# Nanobody mutations at the NifQ interface

The target is NifQ from Pseudomonadota, which delivers molybdenum for nitrogenase FeMo-cofactor synthesis.

Target sequence: MRATGGEAGRETRRPGPTRESRYAYWMSHASGQANDALLAKILSSRESGGSALPPNLGLEPSEWQAMLSTHFPSAVPLTTPVPLGADELADEARVVERDDLVALLLAGRAGRCASEGWLAIIVAAACMGGDHLWQDLGLWSREDLSRLMNGNFPALAQRNDRDMKWKRFLYRQLCQAEGVYVCRSPSCEVCVDYARCFGAED

Starting nanobody (VHH): EVQLVESGGGLVQPGGSLTLSCAASGFTVSGYTMAWYRQAPGKKRELVAAISFRNRTKYMDSVKGRFTISRDNAKNSVYLQMNSLRAEDTAVYYCARLGQFQPGLISWGQGTLVTVSS

Backbone model:
Amino acid sequence: MRATGGEAGRETRRPGPTRESRYAYWMSHASGQANDALLAKILSSRESGGSALPPNLGLEPSEWQAMLSTHFPSAVPLTTPVPLGADELADEARVVERDDLVALLLAGRAGRCASEGWLAIIVAAACMGGDHLWQDLGLWSREDLSRLMNGNFPALAQRNDRDMKWKRFLYRQLCQAEGVYVCRSPSCEVCVDYARCFGAED
Amino acid sequence: EVQLVESGGGLVQPGGSLTLSCAASGFTVSGYTMAWYRQAPGKKRELVAAISFRNRTKYMDSVKGRFTISRDNAKNSVYLQMNSLRAEDTAVYYCARLGQFQPGLISWGQGTLVTVSS
């Protein structure tokens, strides 16, 4: 109950939770499944304001409940505000790209556990953000993302053998599937934040 | 230079049909998410339909079943087939190209006017 974190009252404002304290909370409820720690990092960052993910990580309500029941039985997520989208016009149209990414990731899944399906949706949702993929996911390091991708989507991850930024790599894979005409990377002259979105994963 | 040139707008009676065309130059439509937006006088611009480079589509609720977005990669063009037109479909329609994973980057055409009126 108190983990859903309502305001204490108007006379004092407590600082929001740290990602470290929320990570410890999630892990104290972990069921011992593969991906518990990666999901706990993602959840803790979303709860502390450190990711670009939507409140349910992009999952539908039944998927969200299934993920929580599988990985963190009895845990109670904090309520997080829904950010007002500054690019609502573009965001709405990009749903079609997100769904393409989910299909691509699922095609490359390891086939070991159900959380691969949920992670495909979560990764695709984070690809719609404006930073490096590990940052938009709310992972704590580039190494966390490498572990996530190699563990859950190994057939796909093995193709990123030139250390290409993950968002650019995934986009290029979509363009090459089914013999689609080869896509160009965005022009540096057109994108103010090109290096942040499509540079090397650091 | 990226250009998007819309055509096919005009005056049509309720219940009628129109096909909008968007001819693209300076890039290949096959590598981008393409969309149609519309803007009625005094209203904000809104998404009508989108198509990914894998041909996945999305439609606003009020046009589902009446409008169809499509892409012809050989002609480097995007289309919006509009059937069962209604007065509330009256707007300037814009073809748009979304930047490849670049939030907020949209390249716009000049627009074509569709008027649905008896």
């Amino acid at each position: 109950m108190r983990a859903t974190g309502g305001e204490a009252g108007r006379e004092t404002r407590r600082p929001g939770p740290t990602r470290e304290s929320r990570y410890a909370y999630w892990m104290s409820h972990a069921s011992g499944q593969a991906n518990d720690a990666l999901l706990a990092k993602i959840l803790s960052s979303r709860e502390s304001g450190g990711s670009a993910l939507p409140p349910n990580l992009g999952l539908e309500p039944s998927e969200w409940q299934a993920m929580l029941s599988t990985h963190f039985p009895s845990a109670v997520p904090l309520t997080t505000p829904v950010p007002l989208g500054a690019d609502e016009l573009a965001d709405e149209a990009r749903v079609v790209e997100r769904d393409d990414l989910v299909a691509l990731l699922l095609a490359g899944r390891a086939g070991r556990c159900a959380s691969e399906g949920w992670l495909a949706i979560i990764v695709a949702a984070a690809c719609m953000g404006g930073d490096h993929l590990w940052q938009d996911l709310g992972l704590w390091s580039r190494e966390d993302l490498s572990r996530l991708m190699n563990g859950n989507f190994p057939a796909l991850a093995q193709r990123n053998d030139r250390d290409m930024k993950w968002k650019r790599f995934l986009y290029r894979q979509l363009c090459q599937a089914e013999g689609v005409y080869v896509c160009r990377s965005p022009s540096c002259e057109v994108c103010v934040d090109y290096a942040r979105c499509f540079g090397a994963e650091d | 230079e990226v250009q998007l040139v819309e055509s096919g707008g005009g005056l049509v009676q309720p219940g009628g049909s129109l096909t909008l065309s968007c001819a693209a130059s300076g890039f290949t439509v096959s590598g981008y998410t393409m969309a149609w937006y519309r803007q009625a006088p005094g209203k904000k611009r809104e998404l009508v339909a989108a198509i990914s480079f894998r041909n996945r589509t999305k439609y606003m609720d009020s046009v589902k079943g009446r409008f169809t977005i499509s892409r012809d990669n050989a002609k480097n063009s995007v289309y919006l087939q509009m059937n069962s037109l209604r007065a509330e479909d009256t707007a300037v329609y814009y073809c748009a190209r979304l930047g490849q994973f670049q939030p907020g980057l949209i390249s716009w055409g000049q627009g074509t006017l569709v008027t649905v009126s008896s």

The largely helical site includes target Leu89 to Ala103 and Lys167 to Glu178, with neighboring loops. Numbering is sequential along each chain, with no antibody scheme, and residues not marked as the target's belong to the binder. All structures and binding effects are computed, not measured, and may be mistaken.

## 1. Gln102Ile/Gly104Tyr

Problem: In CDR3, the Gln102 backbone hydrogen-bonds to target Arg94, while Gly104 grazes target Asp87 and Ala90. How does replacing both fare?

Solution: The variant ranks far worse. The hydrogen bond disappears and both new residues only skim the surface, although Tyr32 gains contact with target Arg184. Either mutation may distort the loop.

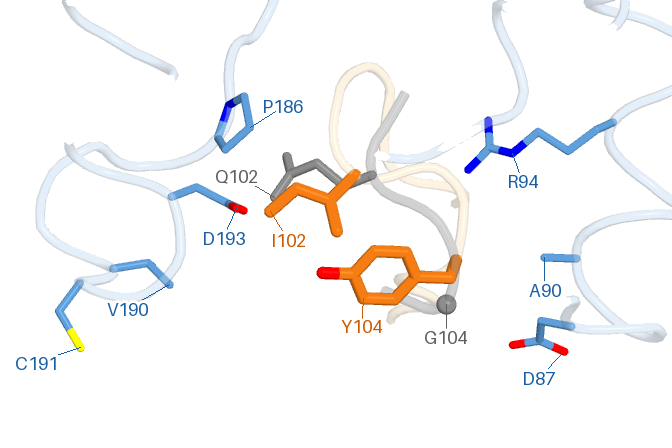
Gln102Ile/Gly104Tyr near target Asp87, Ala90 and Arg94, with old side chains gray, new ones orange and target residues blue. Here and below, any dashes link polar atoms that lie close in one sampled model; the text counts only contacts that most of the models share.

## 2. Leu98Arg/Gly104Pro

Problem: CDR3's Leu98 lies against target Ala90, Ala93 and Arg94, and Gly104 makes little contact. What do arginine and proline do here?

Solution: They are computed to be strongly unfavorable, and no reliable pose emerges. Positive charge beside target Arg94 or a stiffened backbone could be responsible.

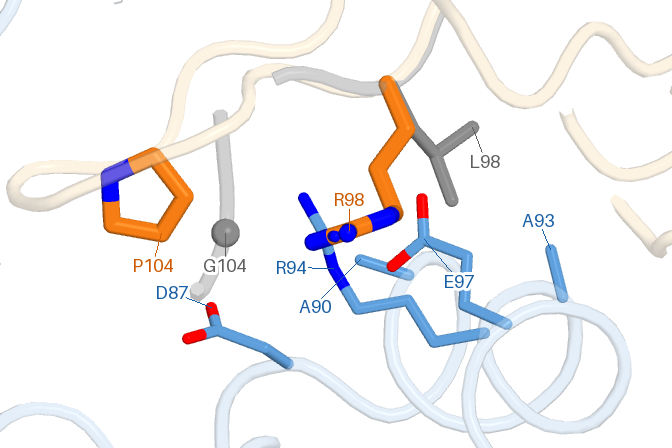
Leu98Arg/Gly104Pro laid onto the earlier pose, near target Ala90, Ala93 and Arg94.

## 3. Ser30Leu

Problem: Ser30 in CDR1 brushes target Val180 and Tyr181. Does a larger, nonpolar residue matter?

Solution: The ranking hardly moves, so serine stays. Leucine meets target Val180, a contact perhaps too peripheral to count.

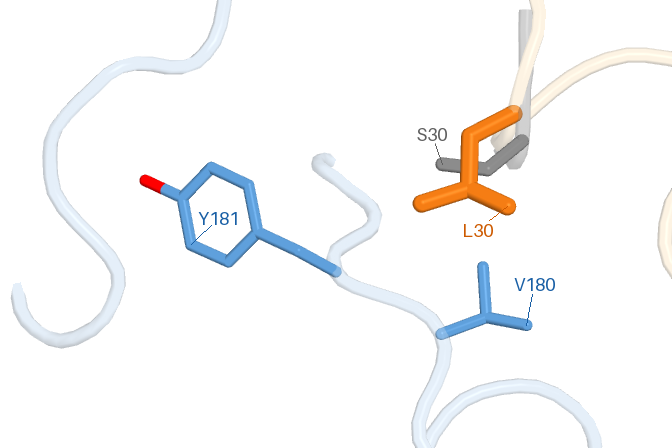
Ser30Leu beside target Val180 and Tyr181.

## 4. Gln100Tyr

Problem: Gln100 in CDR3 rests on target Tyr171 and hydrogen-bonds to it. How does an aromatic ring compare?

Solution: It comes out level in the prediction, and glutamine remains. Tyrosine keeps the packing without the bond, and its broader surface may compensate.

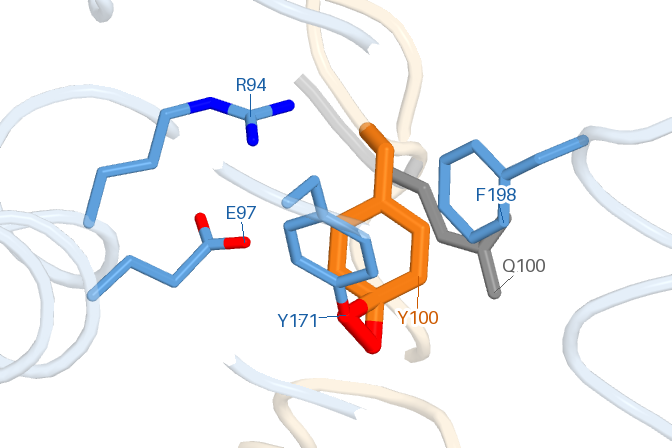
Gln100Tyr near target Tyr171, with the old binder laid onto the new pose.

## 5. Arg54Leu

Problem: CDR2's Arg54 contacts target Asp100 and forms a salt bridge with target Glu178. What follows from removing its charge?

Solution: The variant ranks about the same and is not kept. Leucine packs against target Asp100, Leu174 and Glu178, and its backbone hydrogen-bonds to that aspartate, apparently offsetting the lost bridge.

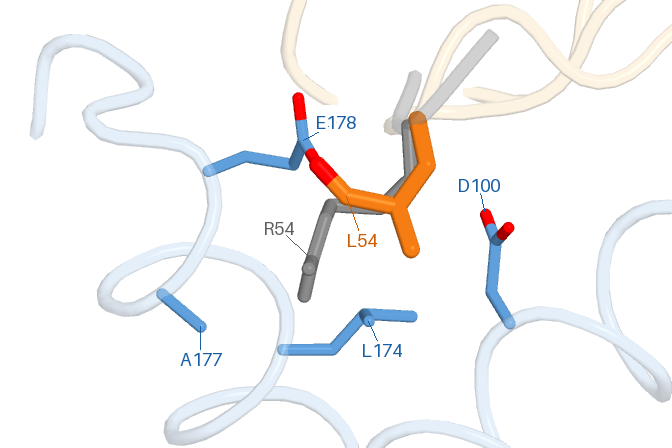
Arg54Leu among target Asp100, Leu174 and Glu178.

## 6. Arg56Met

Problem: Arg56, also in CDR2, lies along target Val96 and Asp99 and makes a salt bridge to target Asp100. Can methionine stand in?

Solution: Methionine is inferior by the score. It only grazes target Val96 and Asp100, and Ala50 loses contact with that valine. The loss of charge pairing and packing is the likely cost.

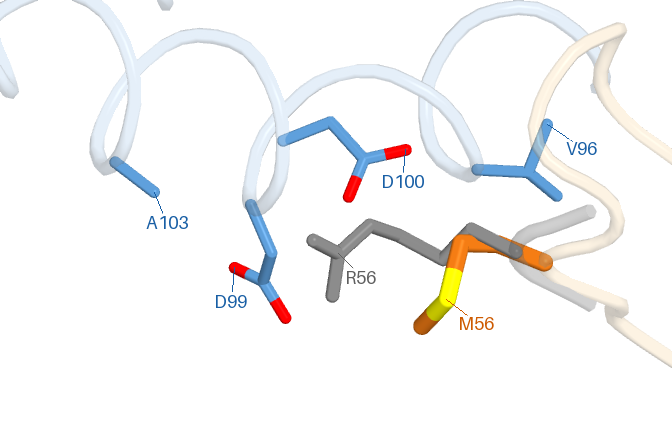
Arg56Met near target Val96, Asp99 and Asp100.

## 7. Thr33Asn

Problem: CDR1's Thr33 touches and hydrogen-bonds to target Glu97. How does another hydrogen-bond donor fare?

Solution: Asparagine falls far behind in the prediction, with no dependable pose. Threonine's compact shape and hydroxyl placement may matter more than polarity alone.

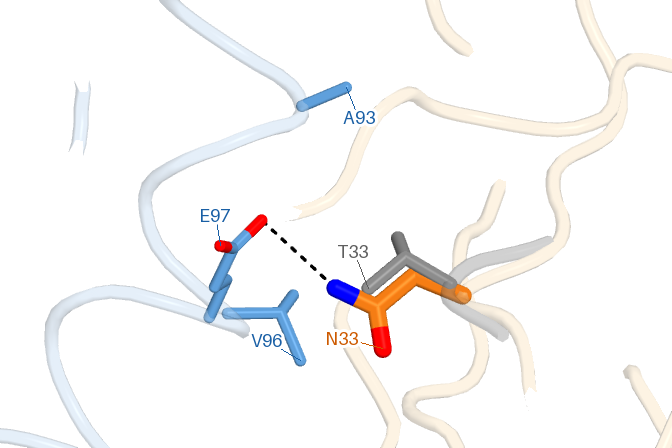
Thr33Asn near target Ala93, Val96 and Glu97.

## 8. Arg56Lys

Problem: Arg56 pairs with target Asp100 while contacting target Val96 and Asp99. Is another positive residue equivalent?

Solution: Lysine ranks worse. It keeps the salt bridge, and Arg54 gains one to the same aspartate, but position 56 loses its packing and Ala50 parts from target Val96. Charge alone seems insufficient.

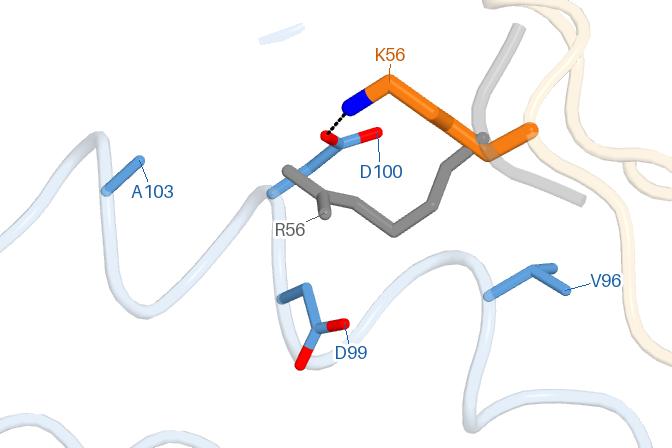
Arg56Lys beside target Val96, Asp99 and Asp100.

## 9. Leu98Ile

Problem: Leu98 covers target Ala90, Ala93 and Arg94. What happens when its branch moves closer to the backbone?

Solution: The mutation is computed to be favorable and joins the best design so far. Isoleucine packs only against target Ala93, so the contacts do not explain the gain. Its branching might steady CDR3.

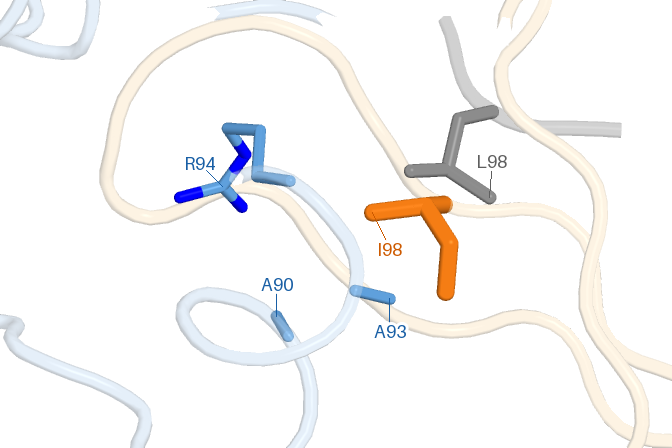
Leu98Ile against target Ala90, Ala93 and Arg94.

## 10. Thr33Glu

Problem: Thr33 still hydrogen-bonds to target Glu97. How does a longer, acidic side chain compare?

Solution: Glutamate is far inferior by the score, and the binder cannot be placed with confidence. Like charges may repel, but neutral asparagine also fares badly, suggesting that size and shape matter.

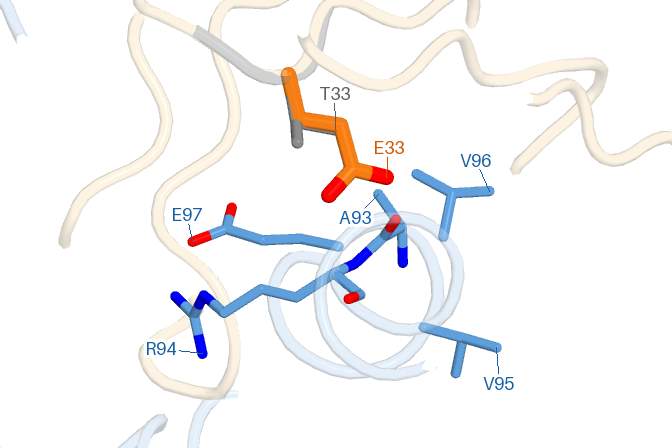
Thr33Glu laid onto the earlier pose, near target Val96 and Glu97.

## 11. Ile106Asn

Problem: Ile106 in CDR3 sits against target Leu89 and Ala90. What does a polar residue of similar size do?

Solution: It ranks far worse. Asparagine makes no lasting contact and the pose shifts. Target Leu89 loses both its backbone hydrogen bond with framework Tyr37 and its packing with Trp108, so isoleucine probably anchors a hydrophobic cluster.

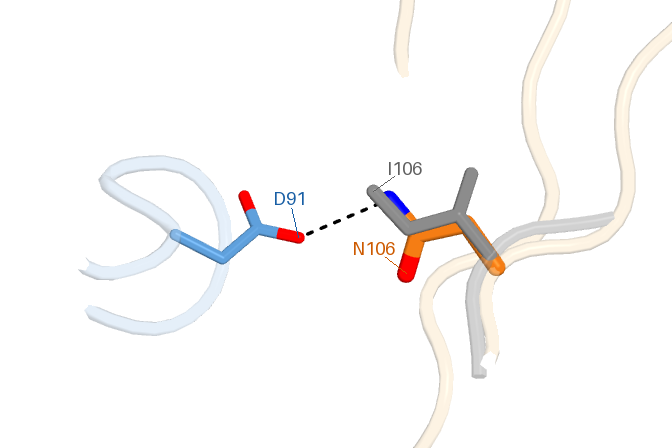
Ile106Asn near target Asp91, with the old binder laid onto the new pose.

## 12. Phe53Ile/Arg54Lys

Problem: In CDR2, Phe53 contacts target Tyr171 and Leu174. Arg54 now touches target Asp100, hydrogen-bonds to target Leu174's backbone and pairs with target Glu178. How do two smaller residues fare?

Solution: The pair comes out ahead in the prediction and is carried forward. Both backbones hydrogen-bond to target Asp100, and isoleucine keeps phenylalanine's packing partners, though lysine lacks arginine's two polar links. The loop may seat more closely, but neither mutation can be credited alone.

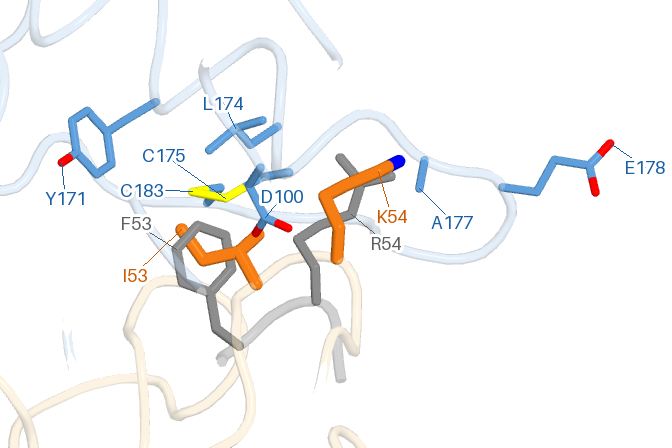
Phe53Ile/Arg54Lys among target Asp100, Tyr171, Leu174 and Glu178.

## 13. Ser52Asn/Ile53Val

Problem: CDR2's Ser52 touches target Val96, Ile53 touches target Tyr171 and Leu174, and both hydrogen-bond to target Asp100. What if the first grows and the second shrinks?

Solution: The combination is computed to be very unfavorable. Asparagine keeps serine's contacts and adds a hydrogen bond to target Val96's backbone, but valine loses the packing, and the backbones at 53 and 54 release target Asp100. Crowding at 52, shorter reach at 53, or both may unseat the loop.

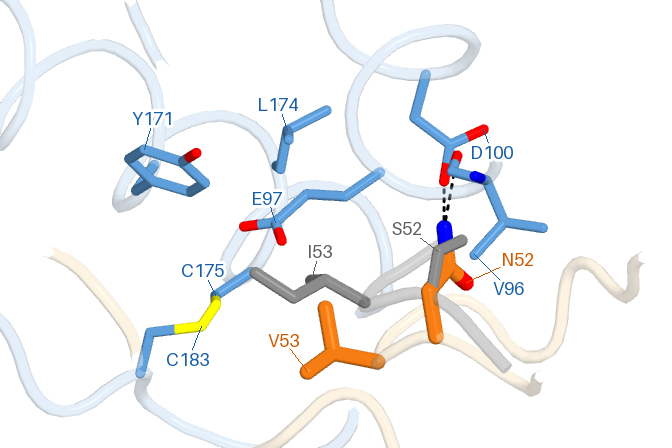
Ser52Asn/Ile53Val near target Val96, Asp100, Tyr171 and Leu174.

## 14. Arg56Tyr

Problem: Arg56 now rests on target Asp99 and Asp100, with a salt bridge to the latter. Can tyrosine take its place?

Solution: The variant comes out behind in the prediction. The ring contacts both aspartates but offers no salt bridge. Together with the lysine result, this suggests that position 56 needs both charge and packing.

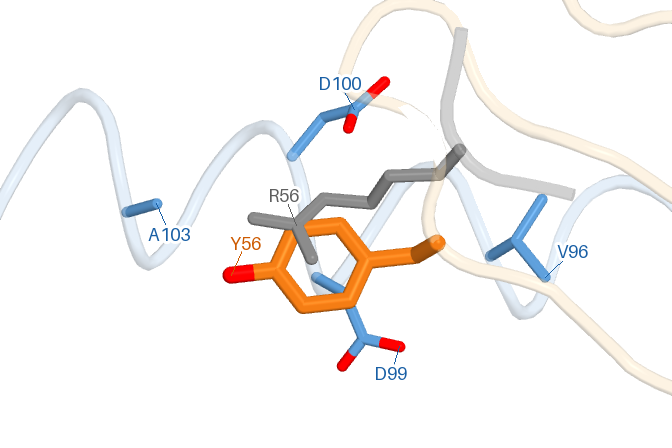
Arg56Tyr beside target Asp99 and Asp100.

## 15. Ser52Arg

Problem: Ser52 touches target Val96 and hydrogen-bonds to target Asp100. What does a positive residue do near this acid?

Solution: Arginine ranks far worse. It reaches target Val96, Glu97 and Tyr171, but positions 52 and 54 lose their hydrogen bonds to target Asp100, and Lys54 leaves target Leu174. The added bulk probably pries CDR2 away.

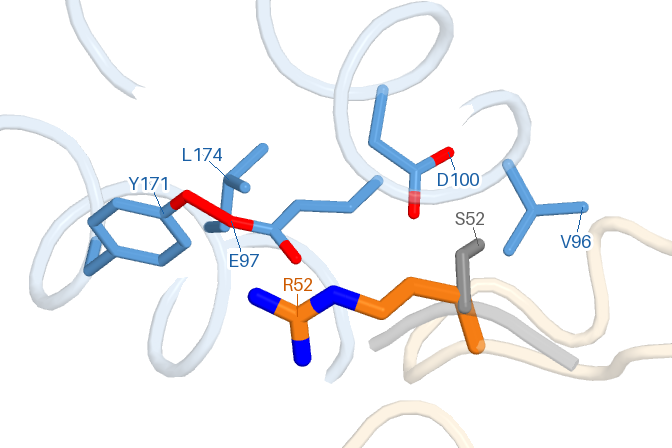
Ser52Arg among target Val96, Glu97, Asp100 and Tyr171.

## 16. Gly99Glu

Problem: The backbone of CDR3's Gly99 hydrogen-bonds to target Arg94. What comes of adding an acidic side chain?

Solution: The variant is superior by the score and becomes the best design so far. Glutamate only brushes target Arg94, while the Gln100 backbone takes over the hydrogen bond and Arg56 regains target Val96. A loop adjustment may explain more than charge attraction, since no salt bridge appears.

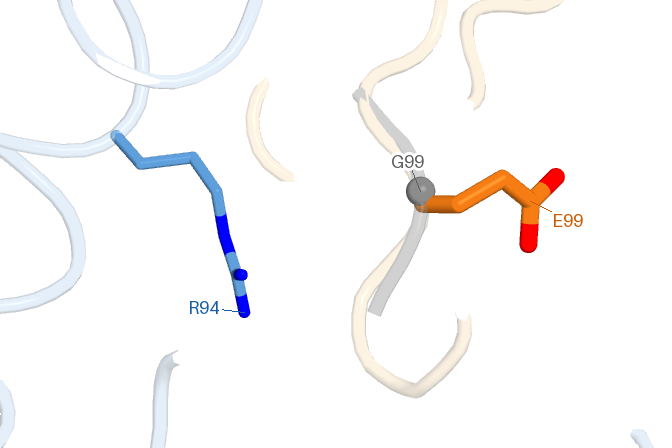
Gly99Glu beside target Arg94.

## 17. Lys54Leu

Problem: Lys54 contacts target Asp100 and Leu174 and now forms a salt bridge with target Glu178. How does leucine compare?

Solution: The two are about equal by the score, so lysine stays. Leucine loses target Glu178 but keeps the other packing and the backbone hydrogen bond to target Asp100. Again, the bridge appears dispensable.

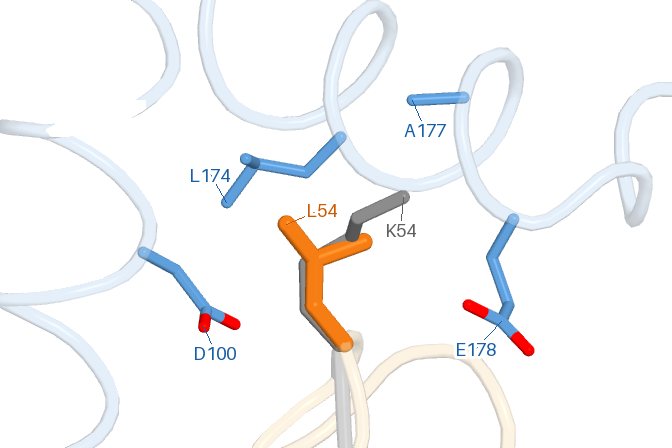
Lys54Leu near target Asp100, Leu174 and Glu178.

## 18. Glu99Asp/Gly104Tyr

Problem: Glu99 skims target Arg94, as Gly104 does target Asp87 and Ala90. What results from shortening the acid and adding a ring?

Solution: The pair is computed to be unfavorable. The new aspartate grazes target Arg196, tyrosine finds no stable partner, and Pro103 loses target Gly129 and Gly130. Either mutation could reshape CDR3.

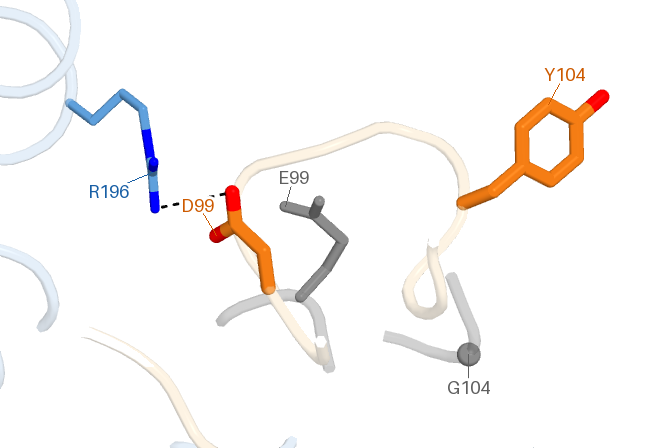
Glu99Asp/Gly104Tyr with target Arg196, the old binder laid onto the new pose.

## The best design and what NifQ wants

The overall best carries Phe53Ile/Arg54Lys/Leu98Ile/Gly99Glu. It ranks far better than the start, and its interface is predicted with confidence.

Final sequence: EVQLVESGGGLVQPGGSLTLSCAASGFTVSGYTMAWYRQAPGKKRELVAAISIKNRTKYMDSVKGRFTISRDNAKNSVYLQMNSLRAEDTAVYYCARIEQFQPGLISWGQGTLVTVSS

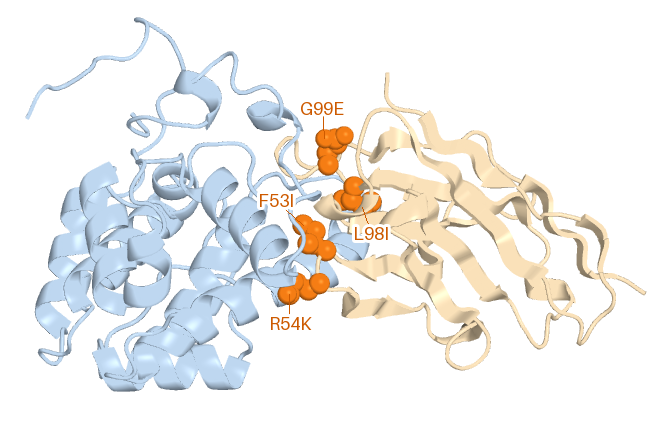
The final complex, with the target pale blue, the binder pale orange and the mutated side chains as orange spheres.

Around target Asp100, the predictions favor a closely seated CDR2: a small hydrogen-bonding serine at 52, backbone bonds from 53 and 54, and arginine at 56 for charge and packing. Ile53 supplies nonpolar contact with target Leu174, while position 54 accepts lysine or leucine.

Along the same target helix, they favor compact Thr33 at target Glu97, branched Ile98 at target Ala93, and hydrophobic Ile106 with Tyr37 and Trp108 around target Leu89. Glutamate is preferred to glycine at 99, with the neighboring backbone bonded to target Arg94.

The predictions discourage larger residues at 33 or 52, a polar residue at 106, and replacement of Arg56. Keeping Gly104 is prudent, although it is only ever changed alongside another mutation.